The binder covers an exposed β-strand edge and the helices on either side of it in a helix-turn-helix type 11 domain-containing protein from Fusobacterium. It is a 66-residue minibinder.

Target sequence: MLYEDFINSNIALNLKKKFRNNFFSGWGKGNNINEARHNAEKSYIKNKETNTEVIYLVSNNSETILSEINAKKKKNIEIIEKLKKLNITKQNSEKLIELFKNQEKVSCANLANYLNISERTANRLLLKLEENNLAISNLIKINRGRPKKIYTFSF

Starting binder: QPFDYFVIYIFISPNDGPPEEFEFIKEPDKPHWLIKRTNDDEDYSEEDKKTYEEIFDYLKEFINEN

Modelled complex:
Amino acid sequence: MLYEDFINSNIALNLKKKFRNNFFSGWGKGNNINEARHNAEKSYIKNKETNTEVIYLVSNNSETILSEINAKKKKNIEIIEKLKKLNITKQNSEKLIELFKNQEKVSCANLANYLNISERTANRLLLKLEENNLAISNLIKINRGRPKKIYTFSF
Amino acid sequence: QPFDYFVIYIFISPNDGPPEEFEFIKEPDKPHWLIKRTNDDEDYSEEDKKTYEEIFDYLKEFINEN
Repeated sequence: MLYEDFINSNIALNLKKKFRNNFFSGWGKGNNINEARHNAEKSYIKNKETNTEVIYLVSNNSETILSEINAKKKKNIEIIEKLKKLNITKQNSEKLIELFKNQEKVSCANLANYLNISERTANRLLLKLEENNLAISNLIKINRGRPKKIYTFSF
Repeated sequence: QPFDYFVIYIFISPNDGPPEEFEFIKEPDKPHWLIKRTNDDEDYSEEDKKTYEEIFDYLKEFINEN
């Protein structure tokens, strides 16, 4: 079993569901037992502070939320928070995340159609994303006409 | 192909008592995880002993299934 399989598993949440009342847990990762134990103790203390609501996997340089709801929602919330700082609505942020998950490369026309906005407005949005290192653009040649600008998401 | 090496350590307290501790070791060249329960104190109540055994069995099954 790989580390990413462990992170994406529901093991901690399933344990909590199985052993309901007063279940506290701390999960630590390390390069040796002593590091892992120290990190698990930090995680255990944090879990008790949240009254079992949040379960962390603590490593030397990071904390990962192991609860199914928190892991997926936190990632999307962080992306939405970044987009909110650029004055992008929550609704448009959710659509933008979905579009880039379904399409690796997005043109201005694709975005305009997907958000039901003008191409001028979509272009301003894509330029804003690029200026803030949230998207990368490339030019592709078409046999006839001007080169087209294609964007990929940098998340 | 290279495999990630890591140790996972777990504190679990199902009854707001002293936590039980478990360690999981994945070595790159080993096909399975080593799992060890580190605190097998006879001072635990019979209910707590049973609960910790169930947790340990669940953790072993999870590791072997994945």

Binder residues V7, Y9, F11 and S13 form backbone hydrogen bonds with target G30, G28, G26 and F24, pairing strand with strand. Their side chains face the target helix running from I33 to Y44. On the opposite face, the binder's helix lies against target I11, L15 and F19.

Every structure and outcome here comes from a prediction model, not from a laboratory measurement. Each mutant changes the binder and is compared with the reference, the best design so far, which is initially the starting binder.

Is predicted binding better after I10L, or not?

Prediction: Better, yes. This strand position touches target W27 with either side chain, but nearby, binder S13 gains a hydrogen bond to target Y44, and binder I12 and P14 reach target S25 and F23. Leucine branches farther from the backbone than isoleucine, which may let the strand settle more closely. This mutant becomes the reference.

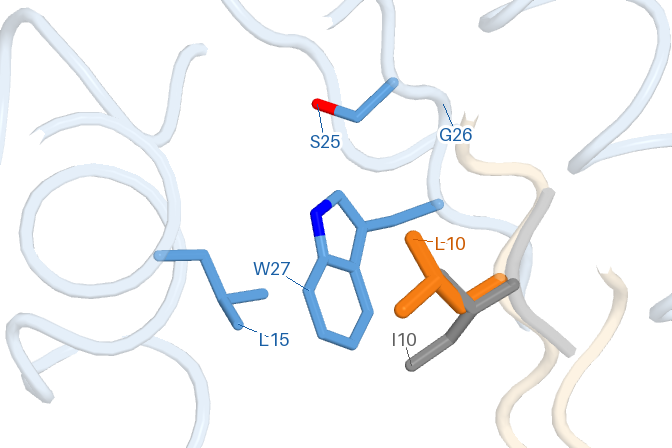
I10L beside target L15, S25, G26 and W27, with the old side chain gray, the new one orange and target residues blue. These views use one predicted model apiece and draw its polar contacts as dashes; a bond that most other predictions lack is treated as absent in the text.

Evaluate P14W with P19Y: is the modelled binder better, worse or equivalent?

Prediction: Worse. At the strand's end, binder P14 rests against target F23, whereas tryptophan only grazes target N22. In the following loop, position 19 trades target Y44 for F24. The binder shifts, and its Y5 replaces V7 as the partner of target G30. The bulkier rings may not fit the original arrangement, though neither can be blamed alone.

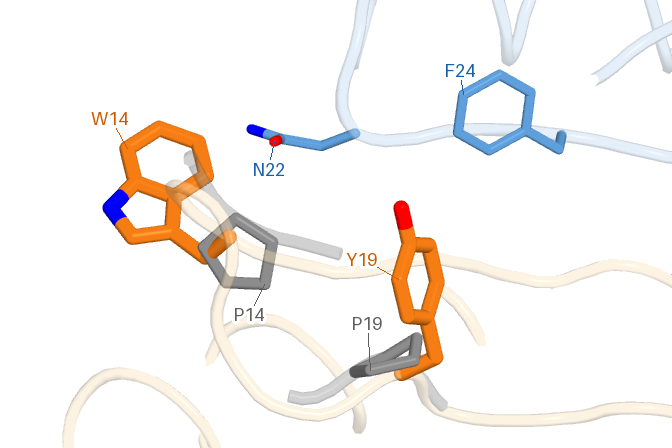
P14W and P19Y near target N22 and F24, with the old binder overlaid on the new pose.

What happens to predicted affinity with L10F and F62Y?

Prediction: It holds about steady. Binder F10 reaches beyond target W27 to a largely nonpolar group including F6, I11, L15 and F23. In the binder's helix, Y62 keeps target M1, S9 and I11 and adds a hydrogen bond to S9. The pose shifts, however, and binder V7 loses its hold, perhaps cancelling these gains. The reference stays.

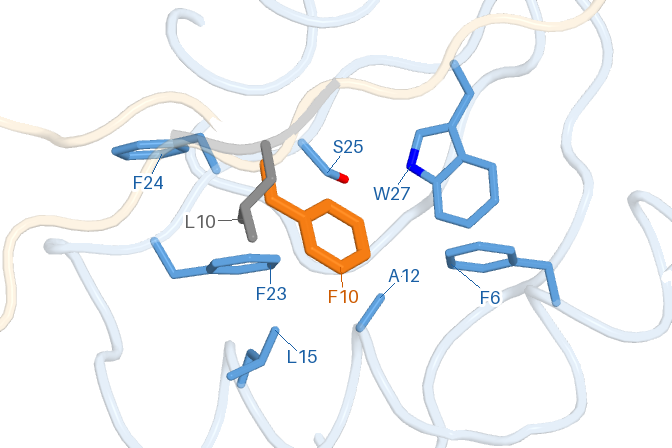
L10F among target F6, L15, F23 and W27, with the old binder overlaid on the new pose.

Is the P2E mutant expected to bind more tightly than the reference?

Prediction: No, binding is essentially unchanged. Neither proline nor glutamate at this position in the binder's N-terminal tail makes a lasting target contact. A backbone hydrogen bond appears far away, between binder N15 and target N22, without evident benefit.

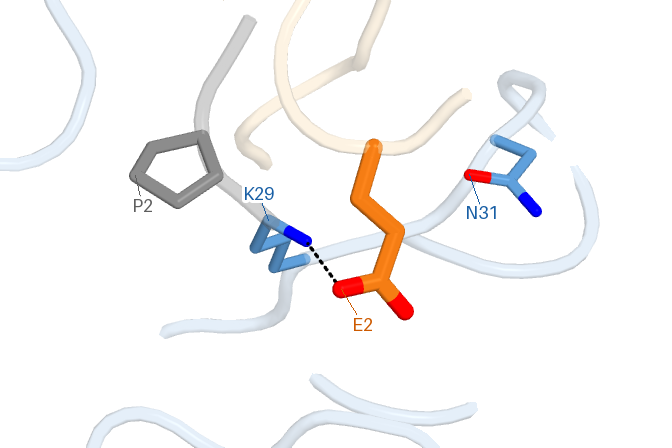
P2E with target K29 and N31, the old binder overlaid on the new pose.

Is predicted binding better after I63L, or not?

Prediction: Not better; about the same. Near the end of the binder's helix, isoleucine touches target M1, while leucine meets target F6 and I11. Binder I8 loses target Y3. This looks like an even exchange of hydrophobic contacts, and it is not kept.

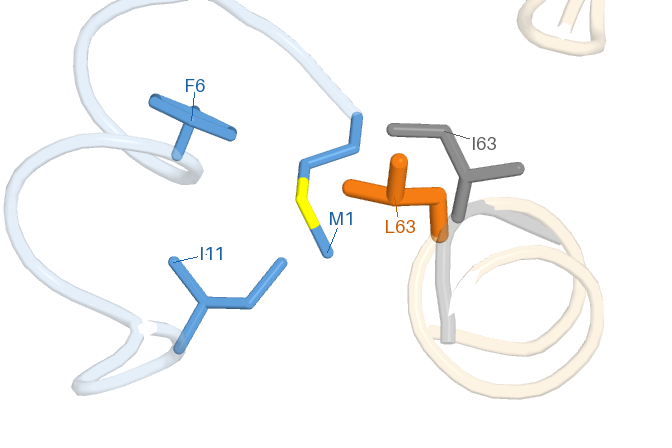
I63L beside target M1, F6 and I11.

Evaluate Y9R, S13A, I55A and F62Y together: is the modelled binder better, worse or equivalent?

Prediction: Worse. Binder Y9 lies across target A36, R37 and A40; arginine loses these contacts, and its positive charge seems poorly suited to a spot beside R37. Binder A13 lacks the hydroxyl that bonds to target Y44. The strand slips by two residues, pairing binder positions 9 and 13 with target G26 and N22. In the helix, binder A55 keeps target F19 but loses F23, while Y62 keeps its neighbours. No single change can be assigned the loss.

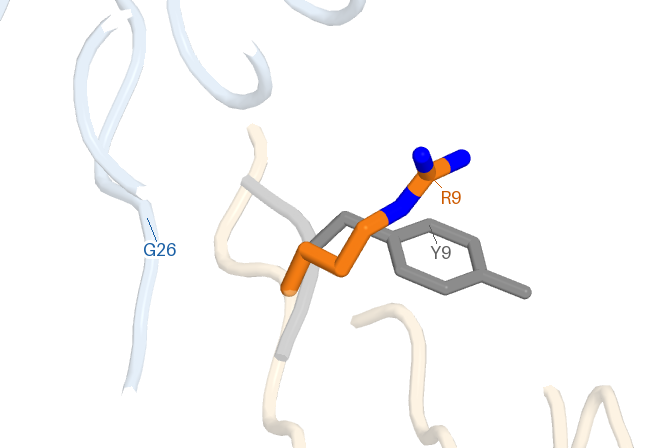
Y9R near target G26, with the old binder overlaid on the new pose.

How does predicted affinity respond to E23H with F62M?

Prediction: It barely moves. Position 23, on the binder's second strand, touches target I33 either way. Flexible methionine at binder position 62 keeps target I11 and exchanges M1 and S9 for N14. An aromatic ring there appears dispensable, at least in this combination.

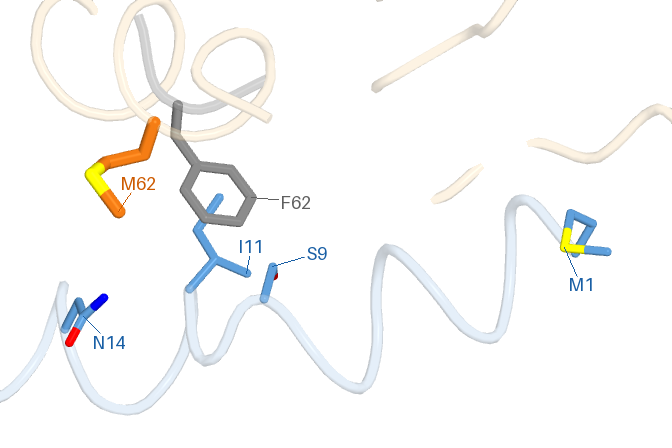
F62M with target M1, S9, I11 and N14.

Is the mutant carrying L10W and F62I expected to bind more tightly than the reference?

Prediction: No; binding is far weaker. Binder W10 leaves target W27, bonds to the backbone of G26 and meets R37 and A40, taking over much of the site of binder F11. The pose shifts, binder V7 loses its contacts, and binder I62 retains only target I11. Tryptophan may be too large for leucine's place, although both changes could contribute.

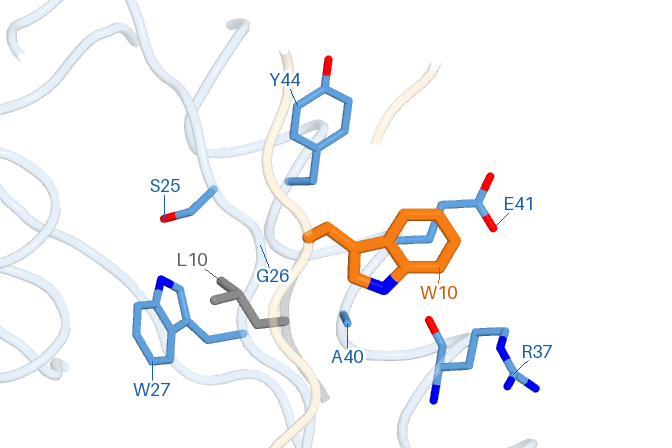
L10W with target G26, W27, R37 and A40.

Is predicted binding better after V7I, or not?

Prediction: Not better; much the same. Both β-branched residues suit a strand, and both bond to the backbone of target G30 and touch N32, I33 and A36. The extra carbon finds no new partner.

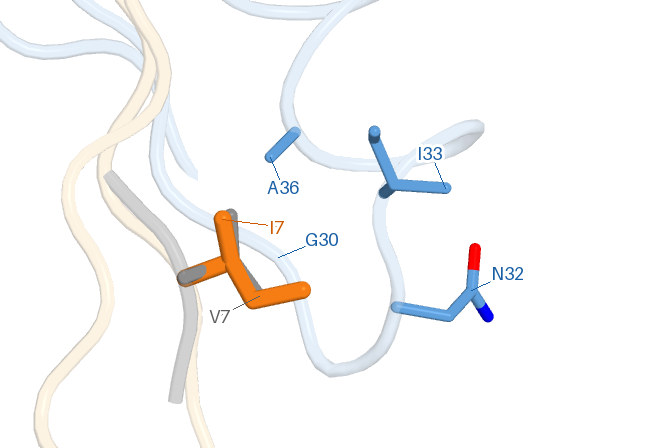
V7I beside target G30, N32, I33 and A36.

Evaluate Y9T with L59F: is the modelled binder better, worse or equivalent?

Prediction: Worse. Binder T9 preserves tyrosine's contacts and even adds a hydrogen bond to the backbone of target R37. In the helix, binder F59 touches target I11 and L15, as leucine does. Elsewhere, binder F24 and W33 lose target W27 and M1, respectively. The contacts give no clear explanation, though threonine presumably covers less of the target helix than a ring.

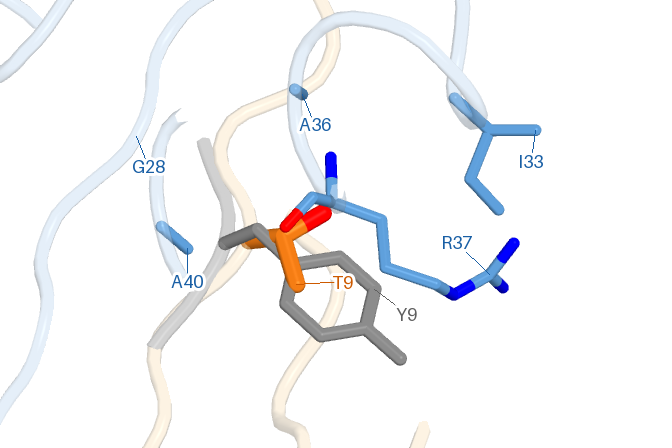
Y9T with target G28, A36, R37 and A40.

What does F11I do to predicted affinity?

Prediction: Affinity stays about level. Binder I11 keeps the backbone bond to target G26 and contacts with A40, E41 and Y44, while losing R37. A smaller hydrophobic side chain apparently suffices here, but the reference keeps phenylalanine.

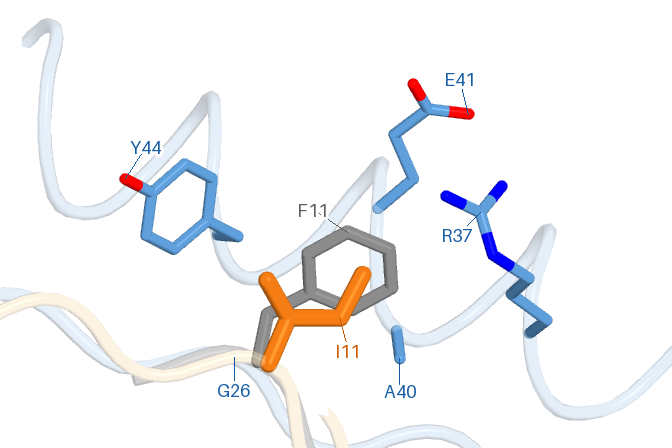
F11I with target G26, R37, A40, E41 and Y44.

Is the P19I mutant expected to bind more tightly than the reference?

Prediction: No, binding is about equal. Isoleucine rests against target Y44 just as proline does, suggesting that this binder loop can do without proline's rigidity.

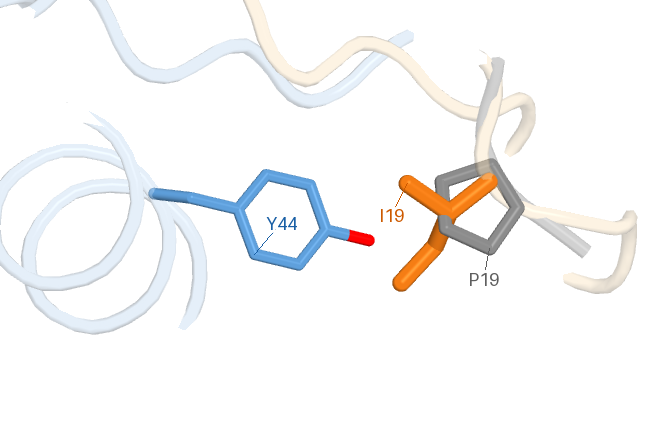
P19I beside target Y44, with the old binder overlaid on the new pose.

Is predicted binding better after P19S, or not?

Prediction: No, it is worse. Small, polar serine loses target Y44, and binder I12, P14 and T51 give up contacts with target S25 or F23. Since proline and isoleucine both work, the loop probably needs a modest nonpolar surface against the tyrosine ring.

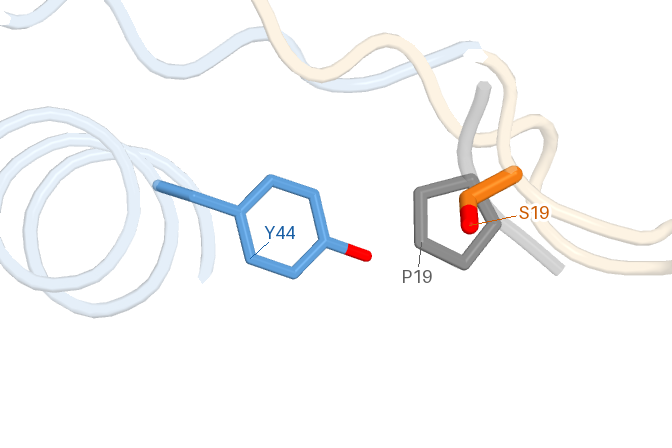
P19S near target Y44.

Evaluate L59F with I63L: is the modelled binder better, worse or equivalent?

Prediction: Equivalent. Binder F59 keeps target I11 and trades L15 for W27, while binder L63 moves from target M1 to F6. The helix seems to accommodate these hydrophobic swaps, and the reference stays. That also casts suspicion on Y9T in the earlier pairing with L59F, without proving the case.

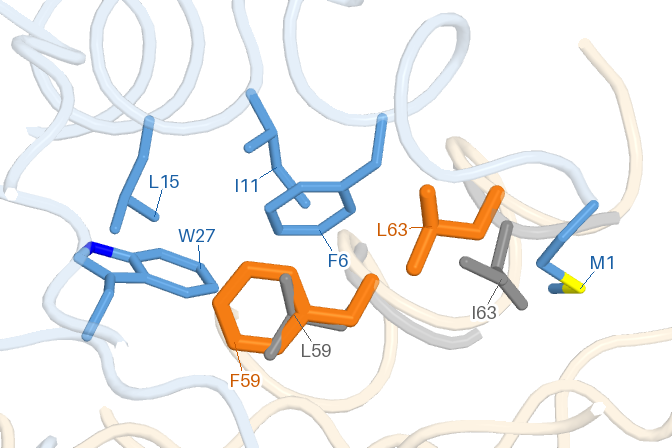
L59F and I63L with target M1, F6, I11, L15 and W27.

How does predicted affinity respond to Y9F, L10G, F11W and T51V together?

Prediction: It falls sharply. The strand slips, pairing binder F9 with target G26 and binder W11 with target F24. Their side chains abandon target R37 and A40, although W11 keeps Y44. Binder G10 has no side chain to offer target W27, and V51, in the binder's helix, loses target F23 and only brushes F19 and N22. Glycine's flexibility may loosen the strand, but its effect is not isolated.

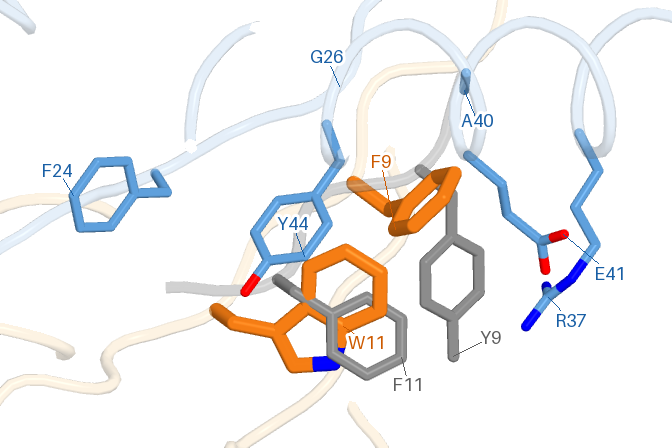
Y9F and F11W with target F24, G26, R37, A40 and Y44, the old binder overlaid on the new pose.

Is the mutant carrying Y58F and I63L expected to bind more tightly than the reference?

Prediction: Yes, it binds more tightly. In the binder's helix, F58 keeps target L15, K18 and F19 and adds N14, while L63 again exchanges target M1 for F6 and I11. Because I63L alone makes little difference, the gain probably comes from Y58F or from the pairing. Removing the hydroxyl may suit a ring lying against largely nonpolar side chains. Both changes enter the reference.

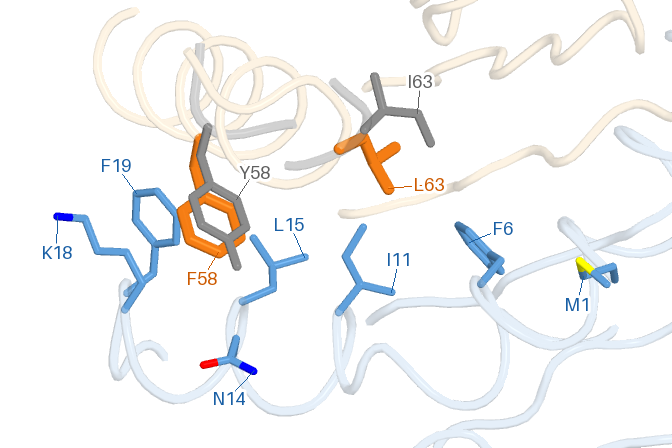
Y58F and I63L with target F6, I11, N14, L15, K18 and F19.

Is predicted binding better after F6Y, E23L, E27I and E47D, or not?

Prediction: Better, yes. On the paired strand, binder Y6 keeps target Y3 but loses K29. Binder L23 replaces a charged side chain with a nonpolar one against target I33, a plausible match. Binder positions 27, in a loop, and 47, in the helix, make no lasting target contact before or after. Binder W33 gains target Y3 and a hydrogen bond to the backbone of M1. The credit cannot be divided, and all four changes are kept.

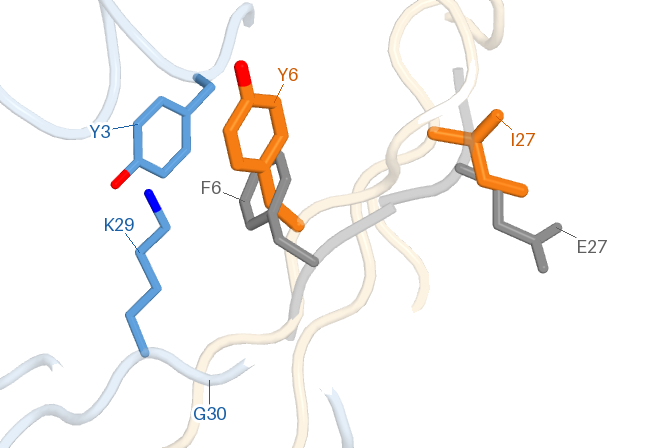
F6Y and E27I with target Y3, K29 and G30.

This mutant is the best design overall, predicted to bind far better than the start, with a confidently modelled interface. It carries F6Y, I10L, E23L, E27I, E47D, Y58F and I63L.

Final binder: QPFDYYVIYLFISPNDGPPEEFLFIKIPDKPHWLIKRTNDDEDYSEDDKKTYEEIFDFLKEFLNEN

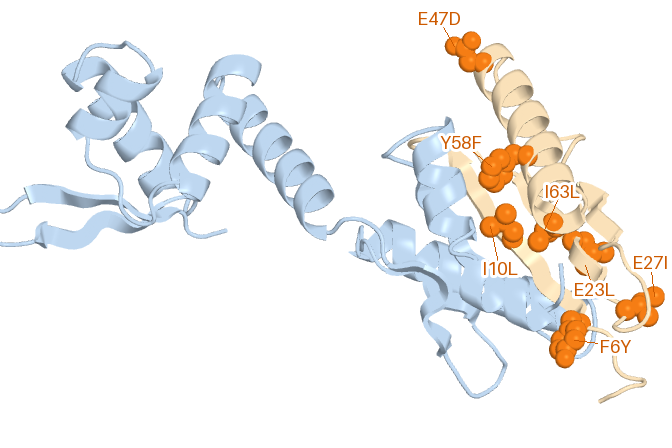
The final complex, with the target pale blue, the binder pale orange and side chains that differ from the start as orange spheres.

Against this target, the predictions favor a strand that pairs binder positions 7, 9, 11 and 13 with target G30, G28, G26 and F24. Valine or isoleucine suits position 7, and phenylalanine or isoleucine suits 11. The best design retains tyrosine at 9, across target A36, R37 and A40, and serine at 13, hydrogen-bonded to target Y44. On the other face, leucine is preferred to isoleucine at binder position 10, against target W27.

Around the strand, the predictions favor a compact nonpolar residue at binder position 19 against target Y44, and a hydrophobic helix face, with binder I55, F58, F62 and L63 covering the target's I11, L15, F19 and F23. The best design also has binder L23 against target I33 and keeps the salt bridge from binder E21 to target R37.

They argue against serine at binder position 19. With less certainty, since these changes come in combinations, they also disfavor tryptophan or glycine at 10, arginine or threonine at 9, and bulky rings together at 14 and 19. Mutants that displace the strand usually fare worse, and none improves on its reference.